Mutational analysis of a nanobody designed against a ubiquitin-like domain-containing protein

The target is a ubiquitin-like domain-containing protein from Neognathae.

Target sequence: MAVTVTLKTLQQQTFKIRMEPHETVRVLKEKIEAAKGPEAFPVSGQKLIYAGKILSDDVPIREYRIDERNFVVVMVTKVPPPPPWTL

Starting nanobody (both chains are numbered sequentially): QVQLVESGGGLVQAGDSLRLACAASGITIDVYDMGWFRQAPGKEREYIARIDFLRDRPYYADSVKGRYTISRDNAKNTAYLQMNSLKPEDTANYYCAARDILKYYLQGKLEFYWGQGTQVTVSS

A model of the two together, with the target as the first chain:
């Protein structure tokens, strides 16, 4: 039974990726790269976040029990840094 | 209710090592930058180390660079500060801080949480 994952980017774009439940987070990253392009969303630079946790590459997607109505945030490590810490 | 609880402080001799821990509850540190500050008696609070959520490139103040190592264990929801080659001038109350980076990138809002501190005293 296919699982639909709803992704959200920092630019507020949303898109959906269909997965088989046994497919890993790494496969999801590969599908994201294919959909959005390797320059903007290279697999090696992706961080996927669901319910406050970073998703681990080798874990089957079903383990996270992702609800299609909720976003998985996709970020890349090349985002601008946040402001300096101030006291 | 968000809490950051520091532990591992104590009285040690110059040249000793200590490892501080910052255990978090009410948040999942995965999407937070974690930082350490210290305040010596009669001095301003000093920002000494940070470990980023997206990148494994820690920041260190010059006063501790090469002697301190910040790390995180997201599975234990805990950040650490390994302090080596301790000097009497490292004597201070050490504070953990957390900054919600996911919320910052998604909403433009910076939320900060602070621990209550753990005392480190280094005798000569």
């Amino acid at each position: 039974m296919a699982v639909t994952v709803t992704l959200k980017t920092l630019q507020q774009q949303t898109f959906k990726i269909r997965m088989e439940p046994h497919e890993t987070v790494r496969v999801l990253k590969e599908k994201i790269e294919a959909a959005k392009g390797p320059e903007a969303f290279p697999v090696s630079g992706q961080k996927l976040i669901y319910a406050g946790k970073i998703l681990s590459d080798d874990v089957p997607i079903r383990e996270y029990r992702i609800d299609e109505r909720n976003f998985v945030v996709v970020m890349v490590t090349k985002v601008p840094p946040p402001p300096p810490w101030t006291l | 209710q968000v809490q950051l609880v520091e532990s591992g402080g104590g009285l040690v001799q110059a040249g000793d090592s200590l490892r501080l821990a910052c255990a978090a509850s009410g948040i999942t540190i995965d999407v937070y930058d974690m930082g350490w500050f210290r305040q010596a008696p009669g001095k301003e609070r000093e920002y000494i180390a940070r470990i980023d959520f997206l990148r494994d490139r820690p920041y260190y103040a010059d006063s501790v660079k090469g002697r301190y190592t910040i790390s995180r264990d997201n599975a234990k929801n805990t950040a650490y500060l390994q302090m080596n080659s301790l000097k009497p001038e490292d004597t201070a109350n050490y504070y953990c801080a957390a900054r919600d980076i996911l919320k910052y990138y998604l909403q433009g809002k910076l939320e900060f949480y602070w621990g209550q501190g753990t005392q480190v005293t280094v005798s000569s």

All structures and effects described here are model predictions, and none has been tested by experiment.

Trial 1. The starting design is the first baseline. R55L replaces a CDR2 arginine that hydrogen-bonds to the backbone of target T77. Predicted binding to the target after R55L is greatly reduced, and the mutation is discarded. The model no longer places the nanobody with confidence, so new contacts cannot be assigned. A leucine side chain cannot donate a hydrogen bond, which suggests that the polar link to the target backbone helps fix the orientation of the binder.

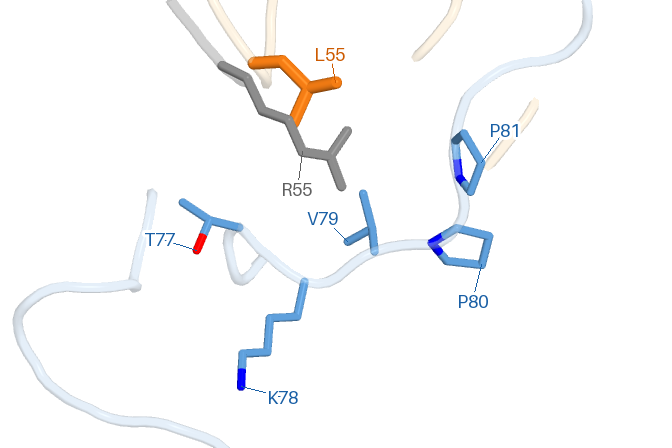
Binder mutation R55L beside target residues T77 to P81, with the old side chain in gray, the new one in orange and the target in blue. Only one of the repeated predictions is pictured each time, with dashes for its possible hydrogen bonds; only those that persist from model to model count as bonds in the text.

Trial 2. L110R alters a CDR3 leucine that rests against target P83. The mutation is a predicted loss for binding and is not kept. R110 finds no stable partner. Although a few contacts appear elsewhere, binder R99 loses its hydrogen bond to the P83 backbone, and binder D30 loses its contact with target K53 and its hydrogen bond to target I54. A proline ring offers a nonpolar surface, which probably suits leucine better than a flexible, charged side chain.

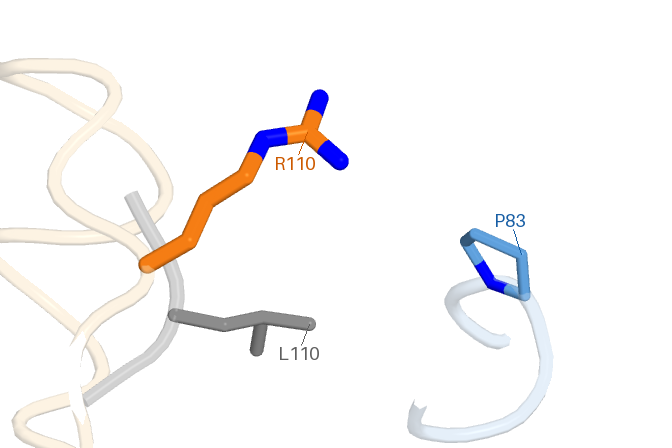
Binder mutation L110R beside target P83.

Trial 3. D33G removes the side chain of a CDR1 aspartate that only grazes target P82 and W85. The substitution weakens predicted affinity for the target, and the baseline stands. G33 remains marginally in contact with W85. So small a change in contacts does not explain the result; the aspartate may support the surrounding binder structure, or glycine may make the loop too flexible.

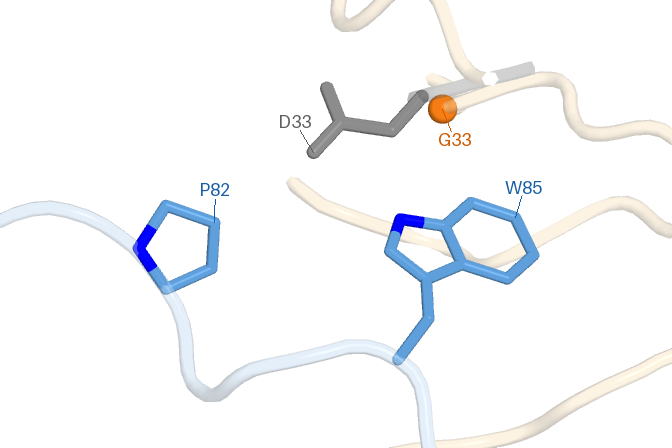
Binder mutation D33G near target P82 and W85.

Trial 4. L106F changes a CDR3 leucine that contacts target L10 and V73 and forms a hydrogen bond to target Q12 through its backbone. In short, predicted binding is about the same, and the mutation is not adopted. F106 lies against target T9, L10, Q12 and V73, but the backbone hydrogen bond is absent. Elsewhere, binder R55 gains target P81 and binder F53 loses target I54. The site evidently has room for a ring, whose wider contact may be offset by these losses.

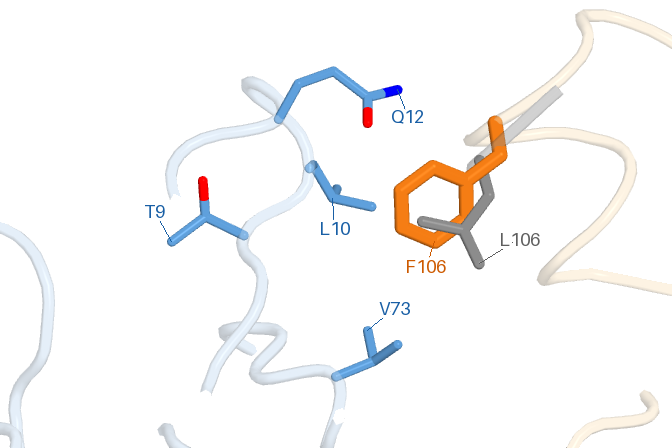
Binder mutation L106F among target T9, L10, Q12 and V73.

Trial 5. I101A shortens a CDR3 isoleucine that touches target P82. Once I101A is introduced, the modelled interaction persists essentially unaltered, so the baseline retains I101. The alanine makes no lasting target contact, but binder Y105 now reaches P82. As in the previous trial, R55 gains target P81 and F53 loses target I54. The isoleucine contact appears dispensable, perhaps because a neighbour can cover the same proline.

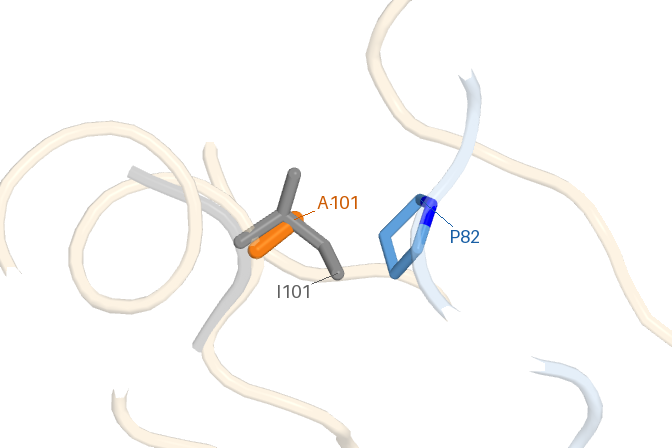
Binder mutation I101A beside target P82.

Trial 6. R99L replaces a CDR3 arginine that lies against target P82 and W85 and hydrogen-bonds to the backbone of target P83. When introduced into this binder, R99L is predicted to impair binding severely, and it is dropped. No reliable bound arrangement emerges. Arginine can lay its long side chain along rings while its tip bonds to a backbone carbonyl. Leucine probably lacks both the reach and the polarity for this double role.

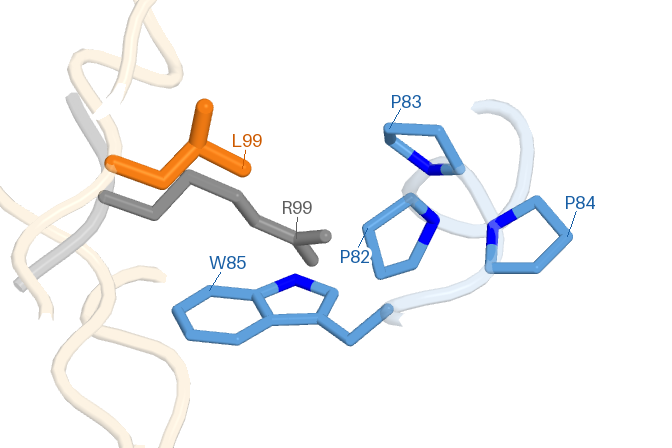
Binder mutation R99L beside target P82, P83, P84 and W85.

Trial 7. A97Y enlarges an alanine at the base of CDR3 that contacts target W85. Computed binding after A97Y is much weaker, and the baseline is unchanged. Despite its size, Y97 has no consistent contact with the target. Binder V31 and F112 gain target G52 and L87, respectively, but D30 loses all its interactions with target K53 and I54. The small alanine probably leaves room for W85, whereas tyrosine may crowd the site and shift the target enough to disturb CDR1.

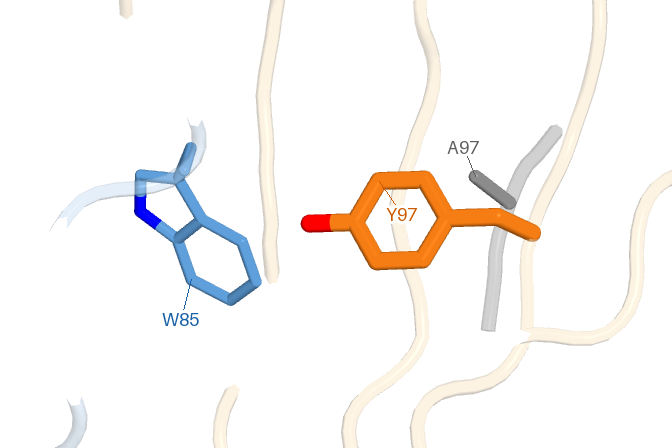
Binder mutation A97Y beside target W85.

Trial 8. L102E places an acidic residue where a CDR3 leucine meets target I49. The mutation is a large predicted loss for binding and is not retained. E102 still touches I49 and adds hydrogen bonds to the backbone of target A51 and G52. Binder V31 and Y105 also gain interactions, but D30 again separates from target K53 and I54. The new bonds probably do not repay the cost of stripping water from a carboxylate beside a hydrophobic surface, together with the loss of the D30 contacts.

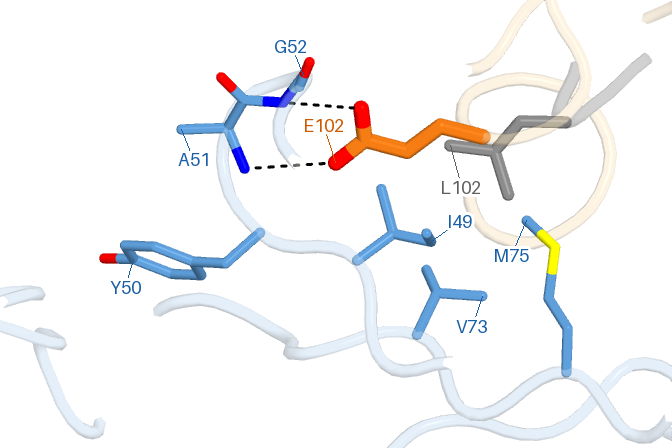
Binder mutation L102E near target I49, A51, G52, V73 and M75.

Trial 9. F53M exchanges a CDR2 phenylalanine that contacts target I49, I54 and M75. The substitution improves predicted affinity for the target, and this design becomes the baseline. M53 keeps I49 and M75 but not I54, and binder L102 loses target I49. With nothing added, the contacts do not account for the gain. One possibility is that flexible methionine fits this hydrophobic face of the target's sheet with less strain than a rigid ring.

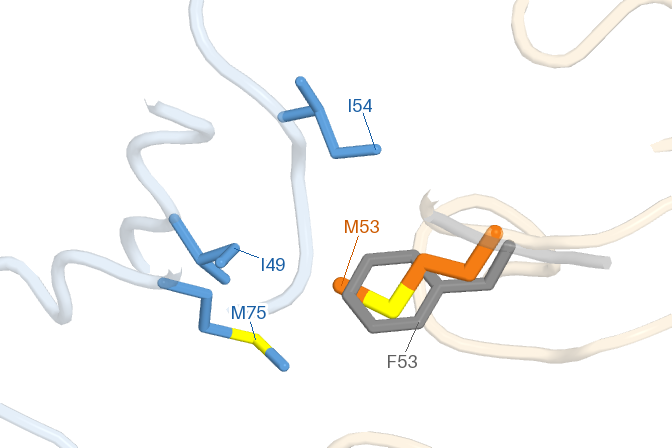
Binder mutation F53M against target I49, I54 and M75.

Trial 10. R50Y, made on the F53M baseline, replaces a CDR2 arginine that flanks target W85. In brief, the prediction is for worse binding, and R50 stays. Y50 also contacts W85, and binder D33, L54 and L102 gain contacts, but M53 loses both target I49 and M75. Tyrosine may displace CDR2 from the sheet. It also gives up any attraction between the arginine's positive charge and the tryptophan ring.

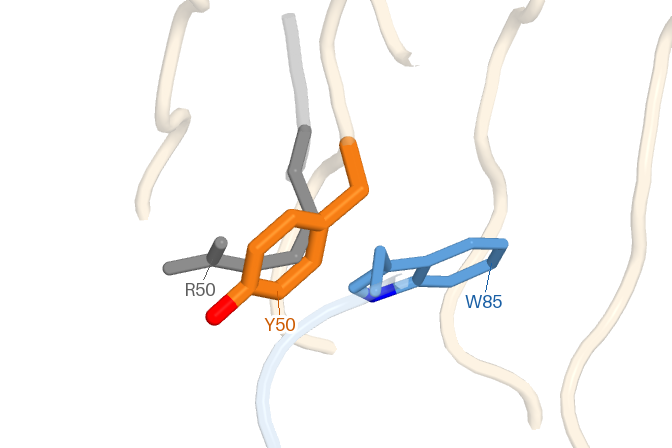
Binder mutation R50Y beside target W85.

Trial 11. D33V substitutes the CDR1 aspartate that lies at the fringe of target P82 and W85. With D33V in place, the predicted interaction weakens sharply, and the mutation is set aside. The model cannot settle on a binding position. Since both glycine and valine fare worse than aspartate, the carboxylate itself may matter, perhaps by organizing binder arginines near W85, although the target contacts do not establish this.

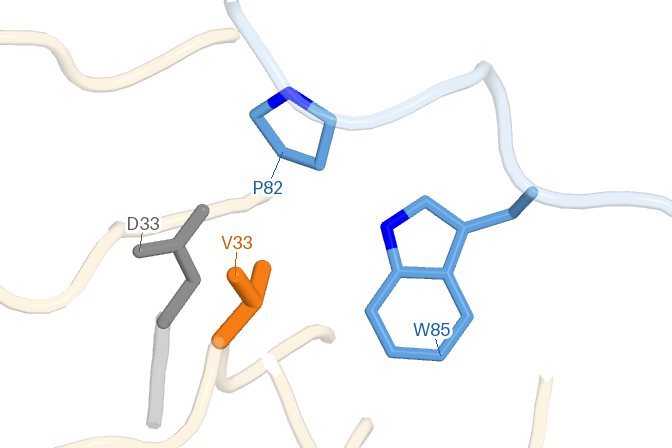
Binder mutation D33V near target P82 and W85.

Trial 12. T28D changes a CDR1 threonine that contacts target K53. In this binder, T28D is predicted to impair binding greatly, and it is not carried forward. D28 merely brushes target G52 and K53 and forms no salt bridge with the lysine. Binder V31 gains target K53 and I54, while D30 loses its K53 contact and its hydrogen bond to I54. A second negative charge so close to D30 may rearrange the loop.

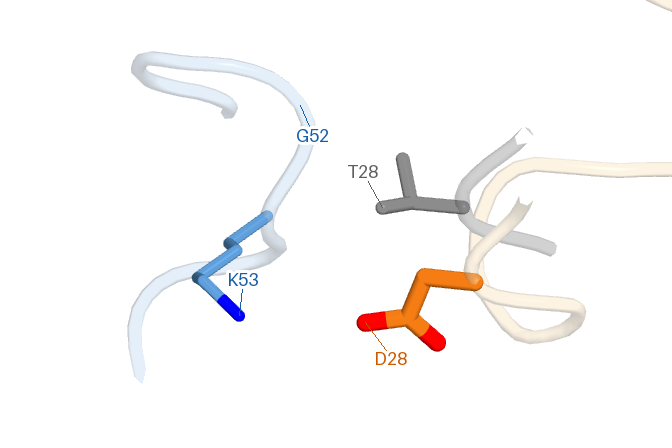
Binder mutation T28D beside target G52 and K53.

Trial 13. L106F is now made on the F53M baseline, in which the leucine's only steady partner is target L10. Predicted binding after L106F is improved, and F53M + L106F becomes the baseline. The ring again spans target T9, L10, Q12 and V73. Binder L54 and L102 gain target V76 and I49, respectively, whereas M53 loses I49, and R99 and I101 lose target P82. The same mutation is neutral in trial 4, so its effect depends on binder position 53. A likely reason is that the leucine is less engaged in this background, leaving more for the ring to add.

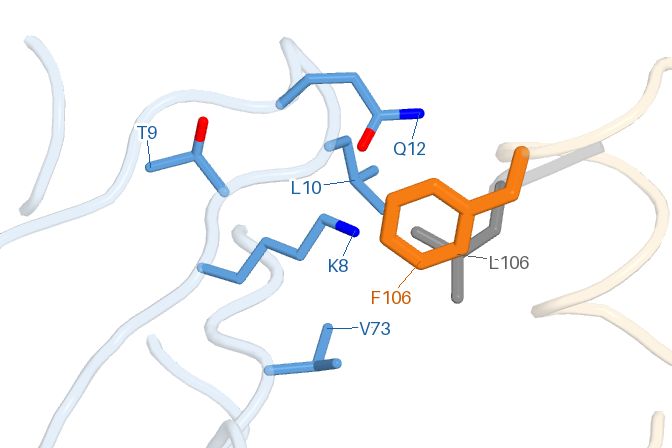
Binder mutation L106F among target K8, T9, L10, Q12 and V73.

Trial 14. F106W replaces the phenylalanine that covers target T9, L10, Q12 and V73. The mutation is a predicted gain for binding, making F53M + L106W the baseline. W106 contacts target K8, L10, Q12 and V73 and hydrogen-bonds to the backbone of T9 and L10. The backbone of binder M53 also bonds to target K47, and L102 moves from target I49 to V73. Tryptophan probably suits this site because it combines a broad nonpolar face with a ring NH that can donate a hydrogen bond, which phenylalanine lacks.

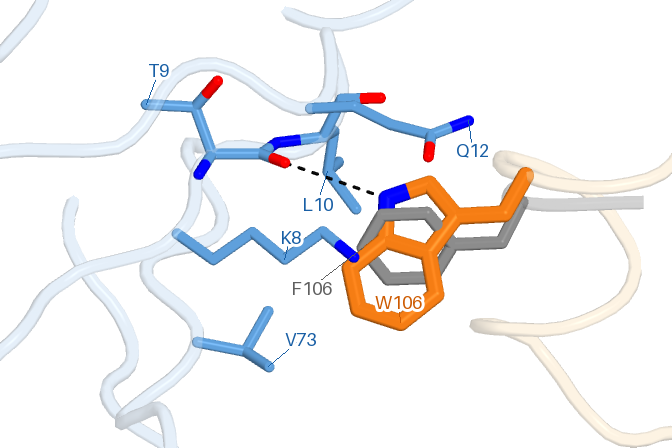
Binder mutation F106W among target K8, T9, L10, Q12 and V73.

Trial 15. Y105V shortens a CDR3 tyrosine that contacts target L10, M75 and V79 and hydrogen-bonds to the backbone of target P80. The substitution greatly weakens predicted affinity, and the baseline stands. The modelled complex becomes too uncertain for contacts to be read. Tyrosine links the target's folded core to its proline-rich tail, and valine, being short and without a hydroxyl, presumably cannot bridge the two.

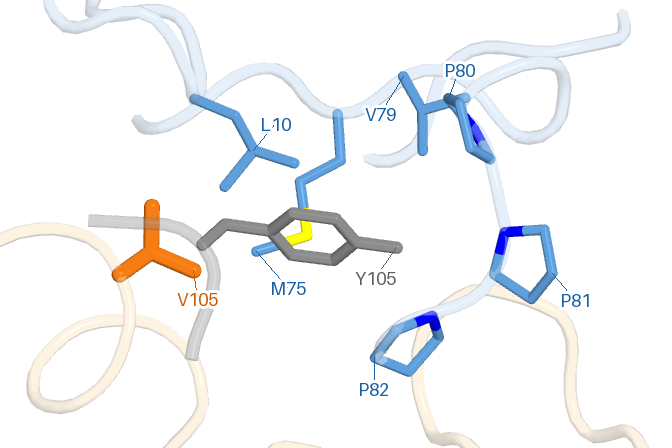
Binder mutation Y105V near target L10, M75 and V79 to P82.

Trial 16. L54P replaces a CDR2 leucine that lies across target K47, M75, V76 and T77. In short, predicted binding is far worse, and L54 is retained. P54 reaches only target M75 and V79. Binder M53 regains target I49 but loses its backbone hydrogen bond to K47, L102 loses M75, and W106 loses its bond to target T9. Proline offers less surface and constrains the backbone, which probably reshapes CDR2 and shifts the wider interface.

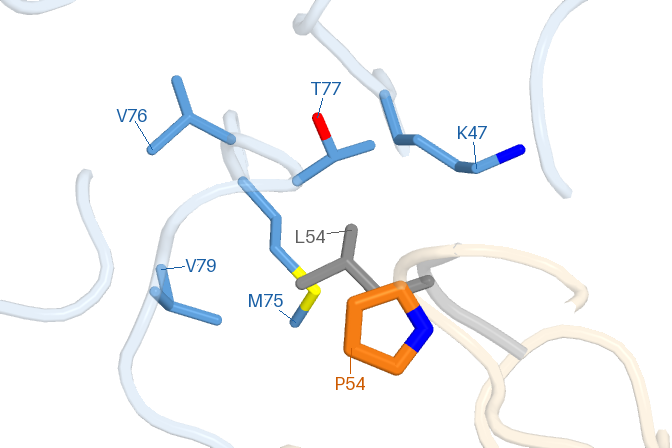
Binder mutation L54P beside target K47, M75, V76, T77 and V79.

The best design overall is that of trial 14, which carries F53M + L106W. It is predicted to bind far better than the starting nanobody, and its interface is modelled with confidence.

Final sequence: QVQLVESGGGLVQAGDSLRLACAASGITIDVYDMGWFRQAPGKEREYIARIDMLRDRPYYADSVKGRYTISRDNAKNTAYLQMNSLKPEDTANYYCAARDILKYYWQGKLEFYWGQGTQVTVSS

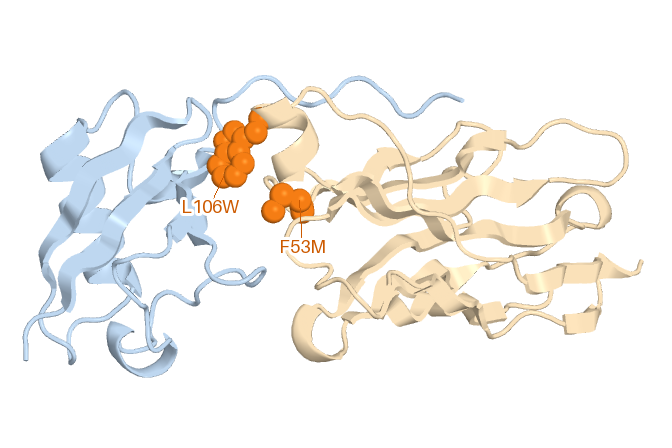
The final complex, with the target in pale blue, the binder in pale orange and the side chains that differ from the start as orange spheres.

The predictions favor a binder that holds both the target's sheet and its tail. On the sheet, around target I49, V73 and M75, they favor nonpolar side chains: methionine at binder position 53 and leucine at 54 and 102. At the adjoining target K8 to Q12 segment, position 106 does best with tryptophan, which supplies both ring surface and hydrogen bonding.

Along the tail, the predictions favor long side chains with polar tips that can reach the target backbone, namely binder R55 and Y105, and they also prefer arginine at 99. Target W85 is best accommodated by a small residue at 97, with R50 and D33 retained, among framework and CDR3 aromatics (F37, Y47 and F112) that the trials leave unvaried. Binder L110 provides nonpolar cover for target P83, whereas I101 appears expendable. In CDR1, T28 and D30 engage target G52 to I54, and several poorer designs lose the D30 hydrogen bond.

The changes to avoid, according to these predictions, are smaller nonpolar residues at 55, 99 or 105, added charge at 28, 102 or 110, tyrosine at 50 or 97, glycine or valine at 33, and proline at 54.